Scientist: How does a nanobody grip a patch of strands and loops where arginines sit among acidic residues, small hydroxyl groups and a tryptophan? The target is an SRPBCC domain-containing protein from Amycolatopsis: MPYPPERLWAFLVSKEGAEIWLGPGAELPRERGAVYETANGTTGEIRSFHEGDRIRLTWRPKDWDHDSTMQVTVSGTGQKSTLRFHQEWLSGPEERAGQRAYWKDVTERVVAALAER

The starting nanobody, numbered sequentially rather than by an antibody scheme, is: QVKLEESGGGSVQTGGSLRLTCAASGRTDDIGTMGWFRQAPGKEREFVSGISKSGSNIGYADSVKGRFTISRDNAKNTVDLQMNSLKPEDTAIYYCAAMEGDDSRWIAPFFDYWGQGTQVTVSS

Co-folded model of the target and the binder:
């Protein structure tokens, strides 16, 4: 992305940014063990929060019978940054394909939101 | 980051013993709970044993209680699994895992670091 990593990070952890990638109505906690819930029923908790670097959290949509783990990472130098979403403990190919599409859509929405600023 | 490296795997006969060791390196100050999972061919990865940083919370899967003993050495950043009275059903790849911080929920999504695994084979 054509933005400093600090700017991308600041957006991702803001209320507006968190509603894009966590889901509607979300407020992103910062402390290990803090729980979150979105308006569409996704729940989880923070596993680690490394400011400016990465967040790991559990991820369980309302219709799932299991937890998964999600990591968002921001990297880069100067005026260039990289946004990476990585998800573990998905139940099979169908779930993996669905989540890949979700993170692609999230990435496009983040790019659009940052371009408006 | 944290790197976990397992050792001590191998082949033994039914009734034998093995001792697995997991060594943590890198940014180890953040490590709390450590444990072992295993995965047999065609099965899901399952919890075997876990131990909190202080050693005050220890967990075992029902299938290994009384036969396996977990211990840790925080000065060496290691966790050991002593496996006695081994059965063919214990055949699996054994994975070391660790959390940032302590937690007594022994489920895989709550572990943040994983080793590459070591094979344990128990023959009849």
């Amino acid at each position: 992305m054509p933005y400093p990593p600090e700017r991308l990070w600041a957006f991702l952890v803001s209320k507006e940014g968190a509603e894009i990638w966590l889901g509607p109505g979300a407020e992103l906690p910062r402390e290990r063990g803090a729980v979150y819930e979105t308006a569409n029923g996704t729940t989880g908790e923070i596993r680690s929060f490394h400011e400016g670097d990465r967040i790991r959290l559990t991820w369980r949509p309302k219709d799932w019978d299991h937890d998964s783990t999600m990591q968002v990472t921001v990297s880069g130098t100067g005026q260039k940054s990289t946004l990476r979403f990585h998800q573990e403990w998905l139940s099979g190919p169908e779930e993996r394909a669905g989540q890949r599409a979700y993170w692609k859509d999230v990435t496009e929405r983040v790019v659009a939101a940052l371009a408006e600023r | 980051q944290v790197k976990l490296e397992e050792s001590g795997g191998g082949s033994v006969q039914t009734g034998g013993s093995l001792r697995l060791t997991c060594a943590a390196s890198g940014r180890t100050d953040d490590i709390g709970t450590m444990g072992w999972f295993r995965q047999a061919p065609g099965k899901e990865r399952e919890f075997v044993s876990g131990i909190s940083k202080s050693g005050s919370n220890i967990g075992y899967a029902d299938s290994v209680k009384g036969r396996f003993t977990i211990s840790r050495d925080n000065a060496k950043n290691t966790v050991d699994l002593q496996m006695n009275s081994l059965k063919p059903e214990d055949t699996a790849i054994y994975y070391c895992a660790a959390m940032e911080g302590d937690d007594s929920r022994w489920i895989a999504p709550f572990f943040d670091y994983w080793g590459q695994g070591t094979q344990v084979t128990v023959s009849s």

Colleague: It has to negotiate mixed charges while finding surfaces to pack against, and it starts out doing so mostly through CDR3. Every structure and outcome we discuss is a computational prediction, not a measurement.

Scientist: In the binder's CDR3, Phe111 grazes the target's Arg56, and Asp112 forms a salt bridge with it. Would you estimate that F111H+D112A improves, impairs or maintains binding?

Colleague: It likely impairs it greatly, and no reliable pose emerges. Alanine cannot pair with arginine, which is a plausible cause, though histidine may also disturb the loop.

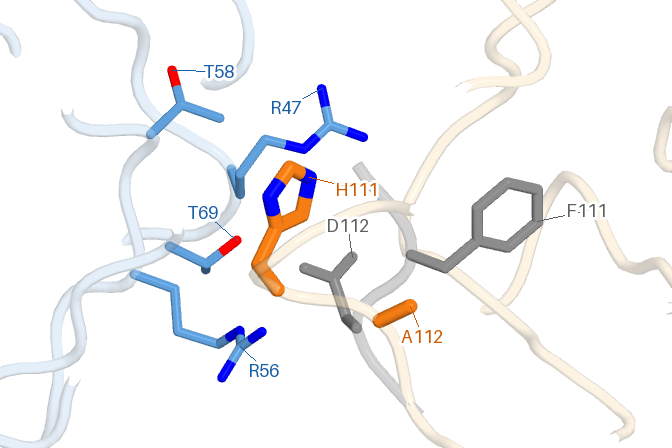
F111H+D112A is overlaid on the earlier pose near target Arg47, Arg56, Thr58 and Thr69, with old side chains gray, new ones orange and target residues blue. The close-ups each come from a single predicted structure, whose polar contacts are dashed; only those that persist from model to model count as bonds in the text.

Scientist: Is G101D+R105L better or worse to order? Binder Gly101 brushes target Arg32, while binder Arg105 pairs with target Glu45 but lies near the like-charged Arg47.

Colleague: Far worse, by prediction, with no convincing placement. Leucine gives up the attraction along with the repulsion, and aspartate may restrict a backbone that needs glycine's freedom.

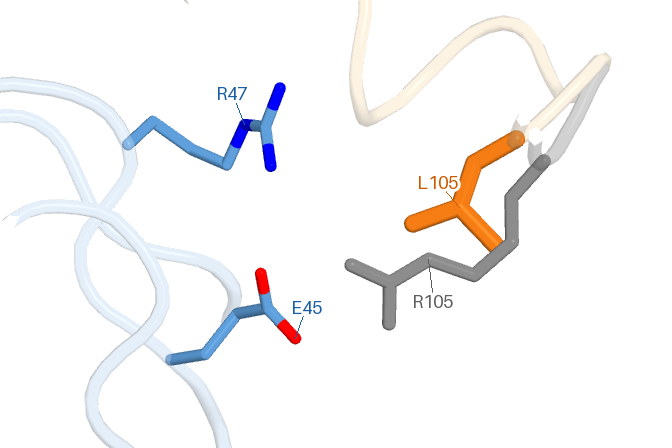
R105L is overlaid on the earlier pose beside target Glu45 and Arg47.

Scientist: Will R105V+D112E let the binder engage more strongly? Those positions hold the salt bridges to target Glu45 and Arg56, respectively.

Colleague: No, much less strongly in the model, which cannot settle on a pose. Valine removes a charge and glutamate moves one farther out; either could be responsible.

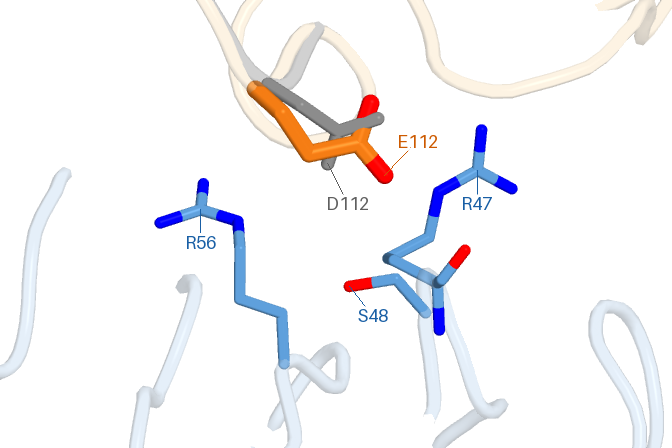
D112E is overlaid on the earlier pose near target Arg47, Ser48 and Arg56.

Scientist: Binder Asp103 pairs with target Arg47 but sits near the acidic Glu45, and binder Ala108 rests on target Trp89. What is your estimate for D103G+A108I?

Colleague: It likely improves binding, and becomes the best design so far. Gly103 only skims Glu45 and Arg47, and Ile108 still packs on Trp89. Binder Glu100 trades its backbone hydrogen bond to target Arg32 for a salt bridge and gains a backbone bond to Arg47, while binder Arg105 lets go of Glu45. Relieving acid-to-acid repulsion may help, as may more hydrocarbon against tryptophan, but I can't separate them.

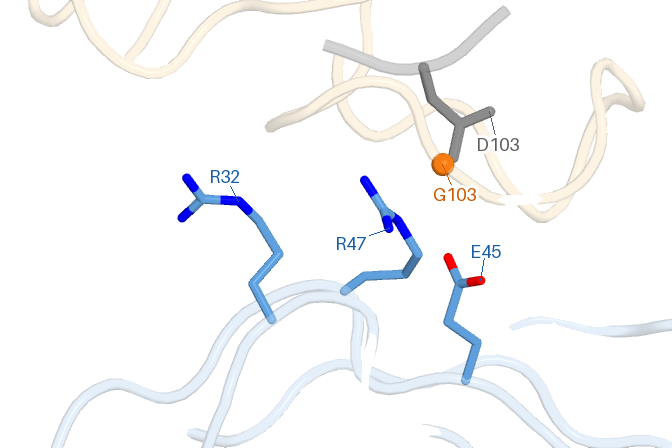
D103G is shown with target Arg32, Glu45 and Arg47.

Scientist: Building on that, binder Asp30 in CDR1 and Glu100 both pair with target Arg32. Does D30N+E100F bind better or worse?

Colleague: Worse; predicted binding drops steeply, leaving no trustworthy pose. Both acids facing Arg32 disappear together, and phenylalanine may fit poorly in such polar surroundings.

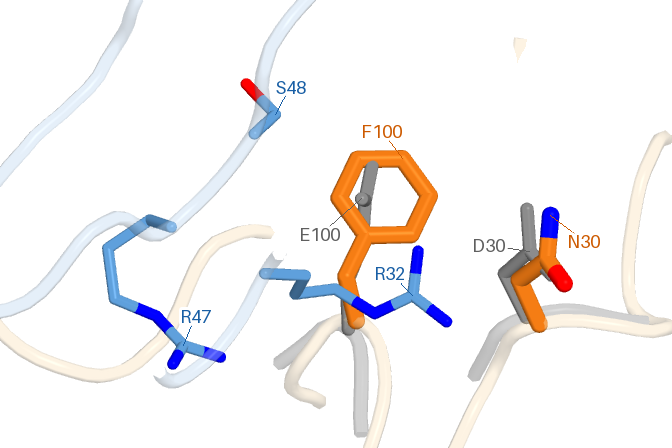
D30N+E100F is shown with target Arg32, Arg47 and Ser48.

Scientist: Binder Gly101 and Phe111 only graze target Arg32 and Arg56. Will G101W+F111Y engage more strongly?

Colleague: No, it is predicted to engage far less strongly, without a dependable pose. Such faint contacts don't explain that. Perhaps these residues shape CDR3, and tryptophan is especially hard to fit where glycine was.

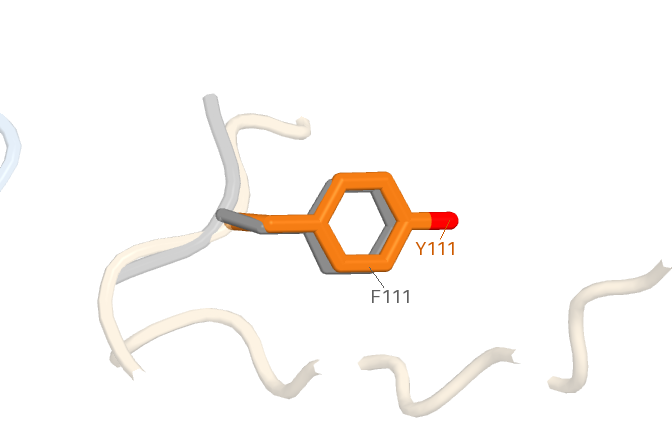
F111Y is overlaid on the earlier pose, with no target residue close enough to draw.

Scientist: Estimate the effect of E100R+G101F. Both binder positions meet target Arg32, Glu100 through its salt bridge and Gly101 only lightly.

Colleague: It likely impairs binding severely, and the placement becomes uncertain. Arginine would put positive charge beside the target's Arg32 and Arg47, while phenylalanine might crowd the loop.

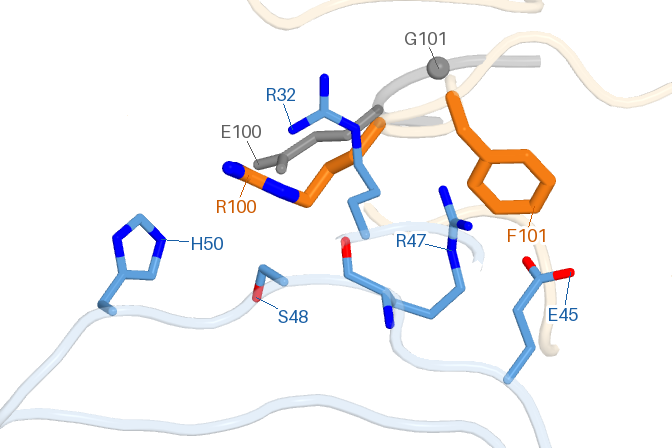
E100R+G101F is overlaid on the earlier pose near target Arg32, Glu45, Arg47, Ser48 and His50.

Scientist: Binder Ile108 packs on target Trp89. Binder Phe110 lies against target Glu45, Thr58 and Asp67, with a backbone hydrogen bond to Arg47. Would I108V+F110Y be a better or worse order?

Colleague: Better; predicted binding improves, making this the best design so far. Val108 stays on Trp89, and Tyr110 keeps the ring's contacts while adding a hydrogen bond to Thr58. A hydroxyl seems well suited to those polar neighbors, although valine may contribute too.

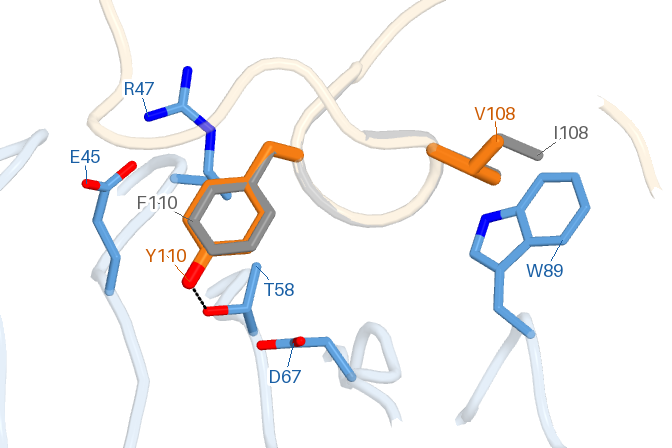
I108V+F110Y is shown with target Glu45, Arg47, Thr58, Asp67 and Trp89.

Scientist: From there, will M99D+Y110F engage more strongly? Binder Met99 brushes target Arg47, and Tyr110 has that bond to Thr58.

Colleague: No, far less strongly, according to a prediction that finds no firm pose. Phenylalanine lacks the hydroxyl, but earlier designs accommodate it, so I suspect that aspartate in place of the long, nonpolar methionine also hurts.

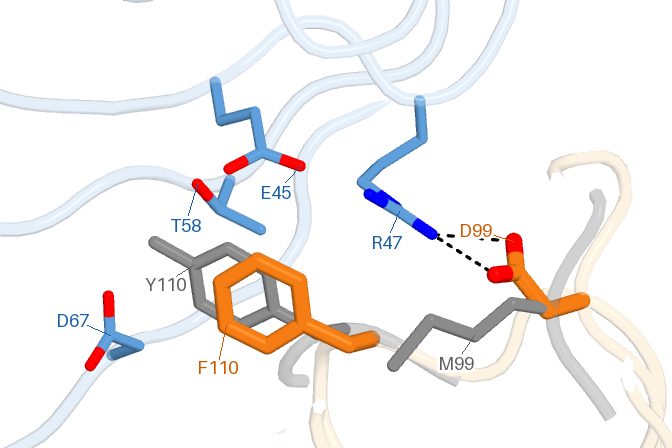
M99D+Y110F is shown with target Glu45, Arg47, Thr58 and Asp67.

Scientist: Binder Pro109 nestles against target Asp67, Ser68 and Trp89, and its backbone bonds to Thr69. Does P109E improve, impair or maintain binding?

Colleague: It likely impairs it greatly. Glu109 keeps those contacts, but despite some gains elsewhere, binder Ser104 loses its backbone bond to target Glu45, Ile107 leaves Asp67, and Tyr110 loses its bond to Thr58. Proline's rigidity probably holds these neighbors in place, and an acid near Asp67 may add repulsion.

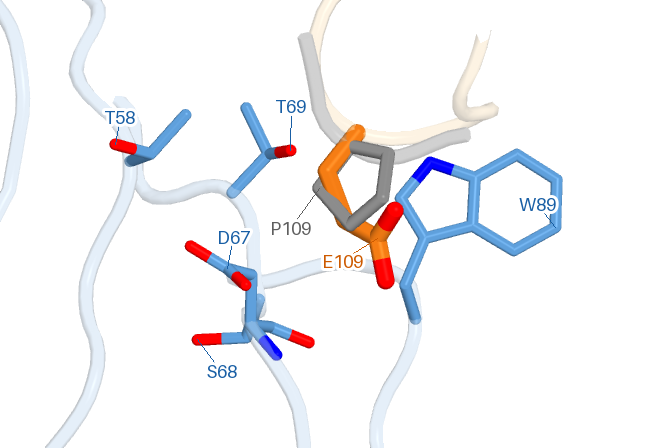
P109E is shown with target Thr58, Asp67, Ser68, Thr69 and Trp89.

Scientist: Is G101D+P109V better or worse? Binder Gly101 now skims target Arg32 and Arg47, and Pro109 sits against Asp67, Ser68 and Trp89.

Colleague: Much worse, as modelled, with no credible pose. Valine is nonpolar but lacks proline's ring, so loop geometry may be the issue, particularly with the glycine replaced as well.

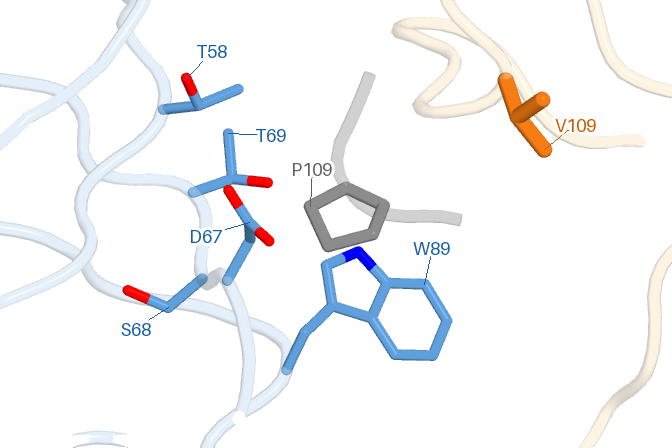
P109V is overlaid on the earlier pose near target Thr58, Asp67, Ser68, Thr69 and Trp89.

Scientist: Binder Asp30 now makes only glancing contact with target Arg32, as Phe111 does with Arg56. Will D30Q+F111G engage more strongly?

Colleague: No, predicted engagement is far weaker and the pose is unresolved. The contacts offer little explanation. Phe111 may support the loop from within the nanobody, which glycine could not do.

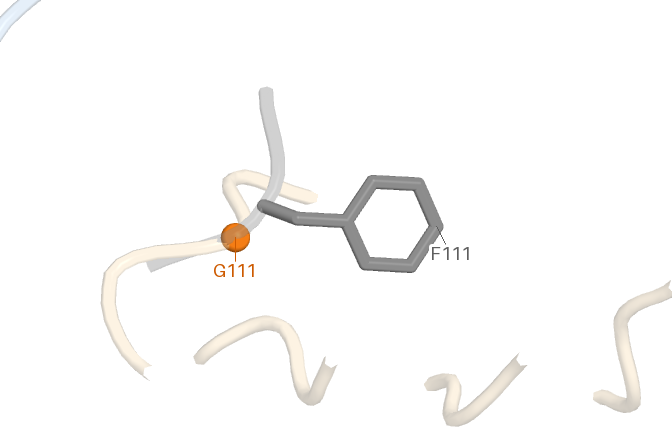
F111G is overlaid on the earlier pose, with no target residue near enough to draw.

Scientist: What do you estimate for Y110D? The binder's tyrosine packs on target Glu45, Thr58 and Asp67 and hydrogen-bonds to Thr58 and Arg47.

Colleague: It likely impairs binding sharply. Asp110 retains only the backbone bond to Arg47, and binder Ser104 loses its bonds to Glu45. This single mutation suggests that the ring matters and that a short acid is a poor fit near the target's own acids.

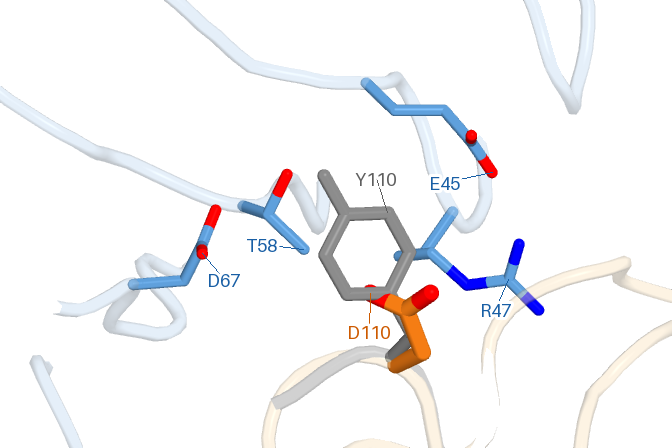
Y110D is shown with target Glu45, Arg47, Thr58 and Asp67.

Scientist: Binder Glu100 has a backbone bond to target Arg47, and Gly103 lightly meets Glu45 and Arg47. Would E100D+G103Q be better or worse to order?

Colleague: Worse; computed binding drops a long way. Asp100 keeps its bond and packs on Arg32, and Gln103 hydrogen-bonds to Glu45. However, binder Ser104 loses its bonds to Glu45, and Tyr110 its backbone bond to Arg47. Glutamine may be displacing the serine, though shortening the acid could also shift the loop.

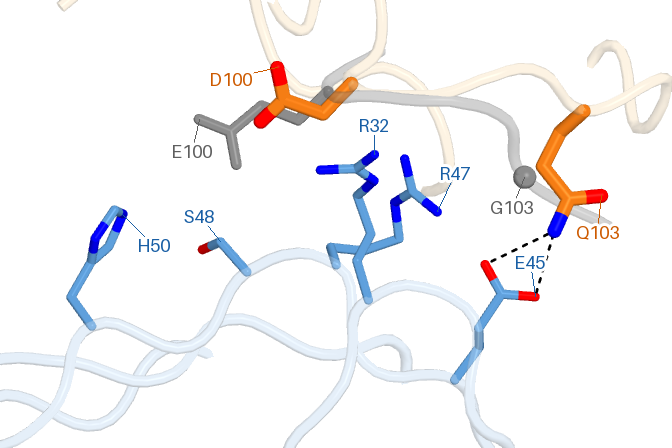
E100D+G103Q is shown with target Arg32, Glu45, Arg47, Ser48 and His50.

Scientist: Will D30W let the binder engage more strongly? That CDR1 aspartate just brushes target Arg32.

Colleague: Yes, more strongly in the prediction, so it becomes the best design so far. Trp30 packs on target His50, and binder Glu100 gains a hydrogen bond to the same histidine. The large ring probably reaches a surface that aspartate cannot, at little cost.

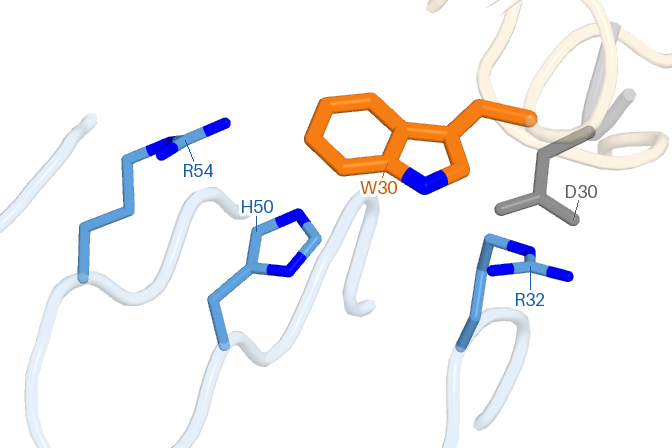
D30W is shown with target Arg32, His50 and Arg54.

Scientist: In that design, binder Met99 packs on target Arg47, and Asp112 pairs with both Arg47 and Arg56. How would you estimate M99E+D112W?

Colleague: It likely impairs binding heavily, despite new contacts. Glu99 pairs with Arg47, binder Glu100 pairs with Arg56, and Trp112 spreads across target Arg56, Thr69, Gln71, His86 and Glu88. But Asp112's salt bridges go, as do Glu100's backbone bond to Arg47 and Ser104's bonds to Glu45. The added bulk may pry the loop off the strand.

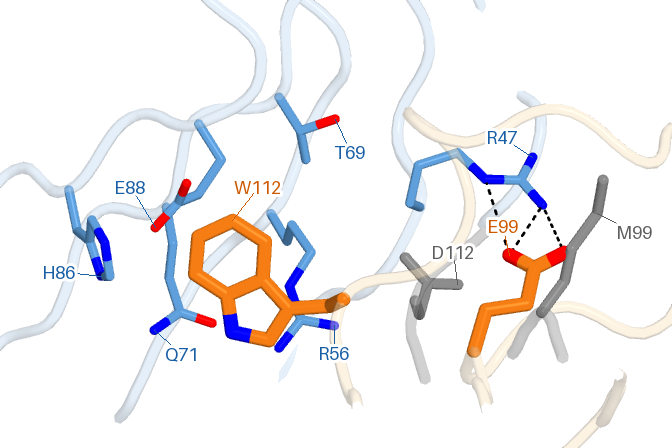
M99E+D112W is shown with target Arg47, Arg56, Thr69, Gln71, His86 and Glu88.

Scientist: Binder Ser104 hydrogen-bonds to target Glu45, partly through backbone, and Pro109 rests on Asp67, Ser68 and Trp89. Does S104P+P109R bind better or worse?

Colleague: Far worse, by prediction, with no secure placement. Proline at 104 has neither a hydroxyl nor an amide hydrogen to donate. Arginine could complement Asp67, but like the other replacements at 109, it gives up the ring that seems to brace the loop.

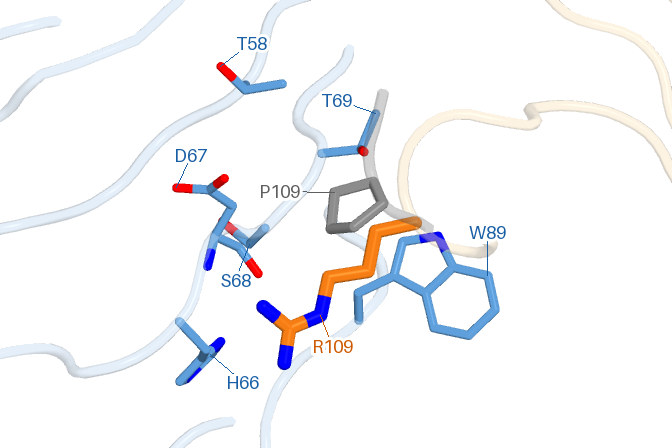
P109R is shown with target Thr58, His66, Asp67, Ser68, Thr69 and Trp89.

Scientist: Will W30T+D112E engage more strongly? Binder Trp30 lies on target His50, and Asp112 bridges Arg47 and Arg56.

Colleague: No, much less strongly, as computed. Thr30 makes no lasting contact, and Glu112 pairs with Arg47 but not Arg56. Binder Glu100 also loses His50, and Tyr110 loses Asp67. Threonine seems too small and glutamate too long, though their shares are unclear.

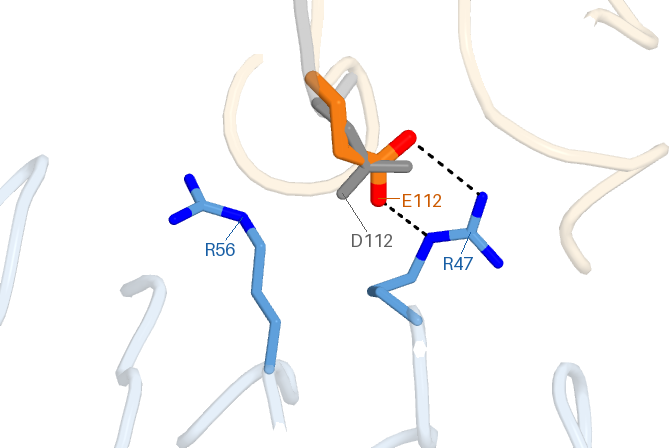
D112E is shown with target Arg47 and Arg56.

Scientist: Which design comes out best overall?

Colleague: The one carrying D30W+D103G+A108V+F110Y. It is predicted to bind far better than the start, with a confidently modelled interface: QVKLEESGGGSVQTGGSLRLTCAASGRTDWIGTMGWFRQAPGKEREFVSGISKSGSNIGYADSVKGRFTISRDNAKNTVDLQMNSLKPEDTAIYYCAAMEGDGSRWIVPYFDYWGQGTQVTVSS

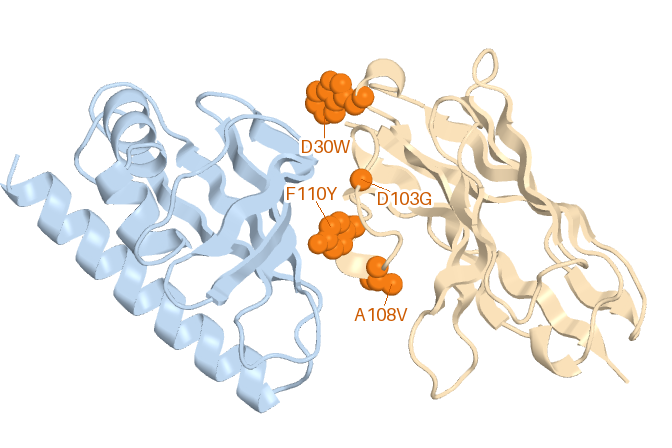
The final complex shows the target in pale blue, the binder in pale orange and the side chains that differ from the start as orange spheres.

Scientist: So what does this target want from a binder?

Colleague: The predictions favor a CDR3 that hydrogen-bonds along the strand bearing target Glu45 and Arg47, using binder Glu100, Ser104 and Tyr110. Position 110 suits an aromatic ring, apparently best with a hydroxyl for target Thr58 and Asp67. Position 109 suits proline, which joins a nonpolar residue at 108 and the framework's Trp114 against target Trp89. A short acid at binder 112 reaches target Arg47 and Arg56, Met99 packs on Arg47, and Arg105 ends up paired with Asp67. In CDR1, a large aromatic at 30 covers target His50.

They disfavor acids at binder 109 and 110. They also argue for keeping Gly101, Gly103 and Phe111, although that evidence comes from paired mutations. Above all, they discourage adding a salt bridge or a bulky contact at the expense of the loop's hydrogen bonds to the target's strand.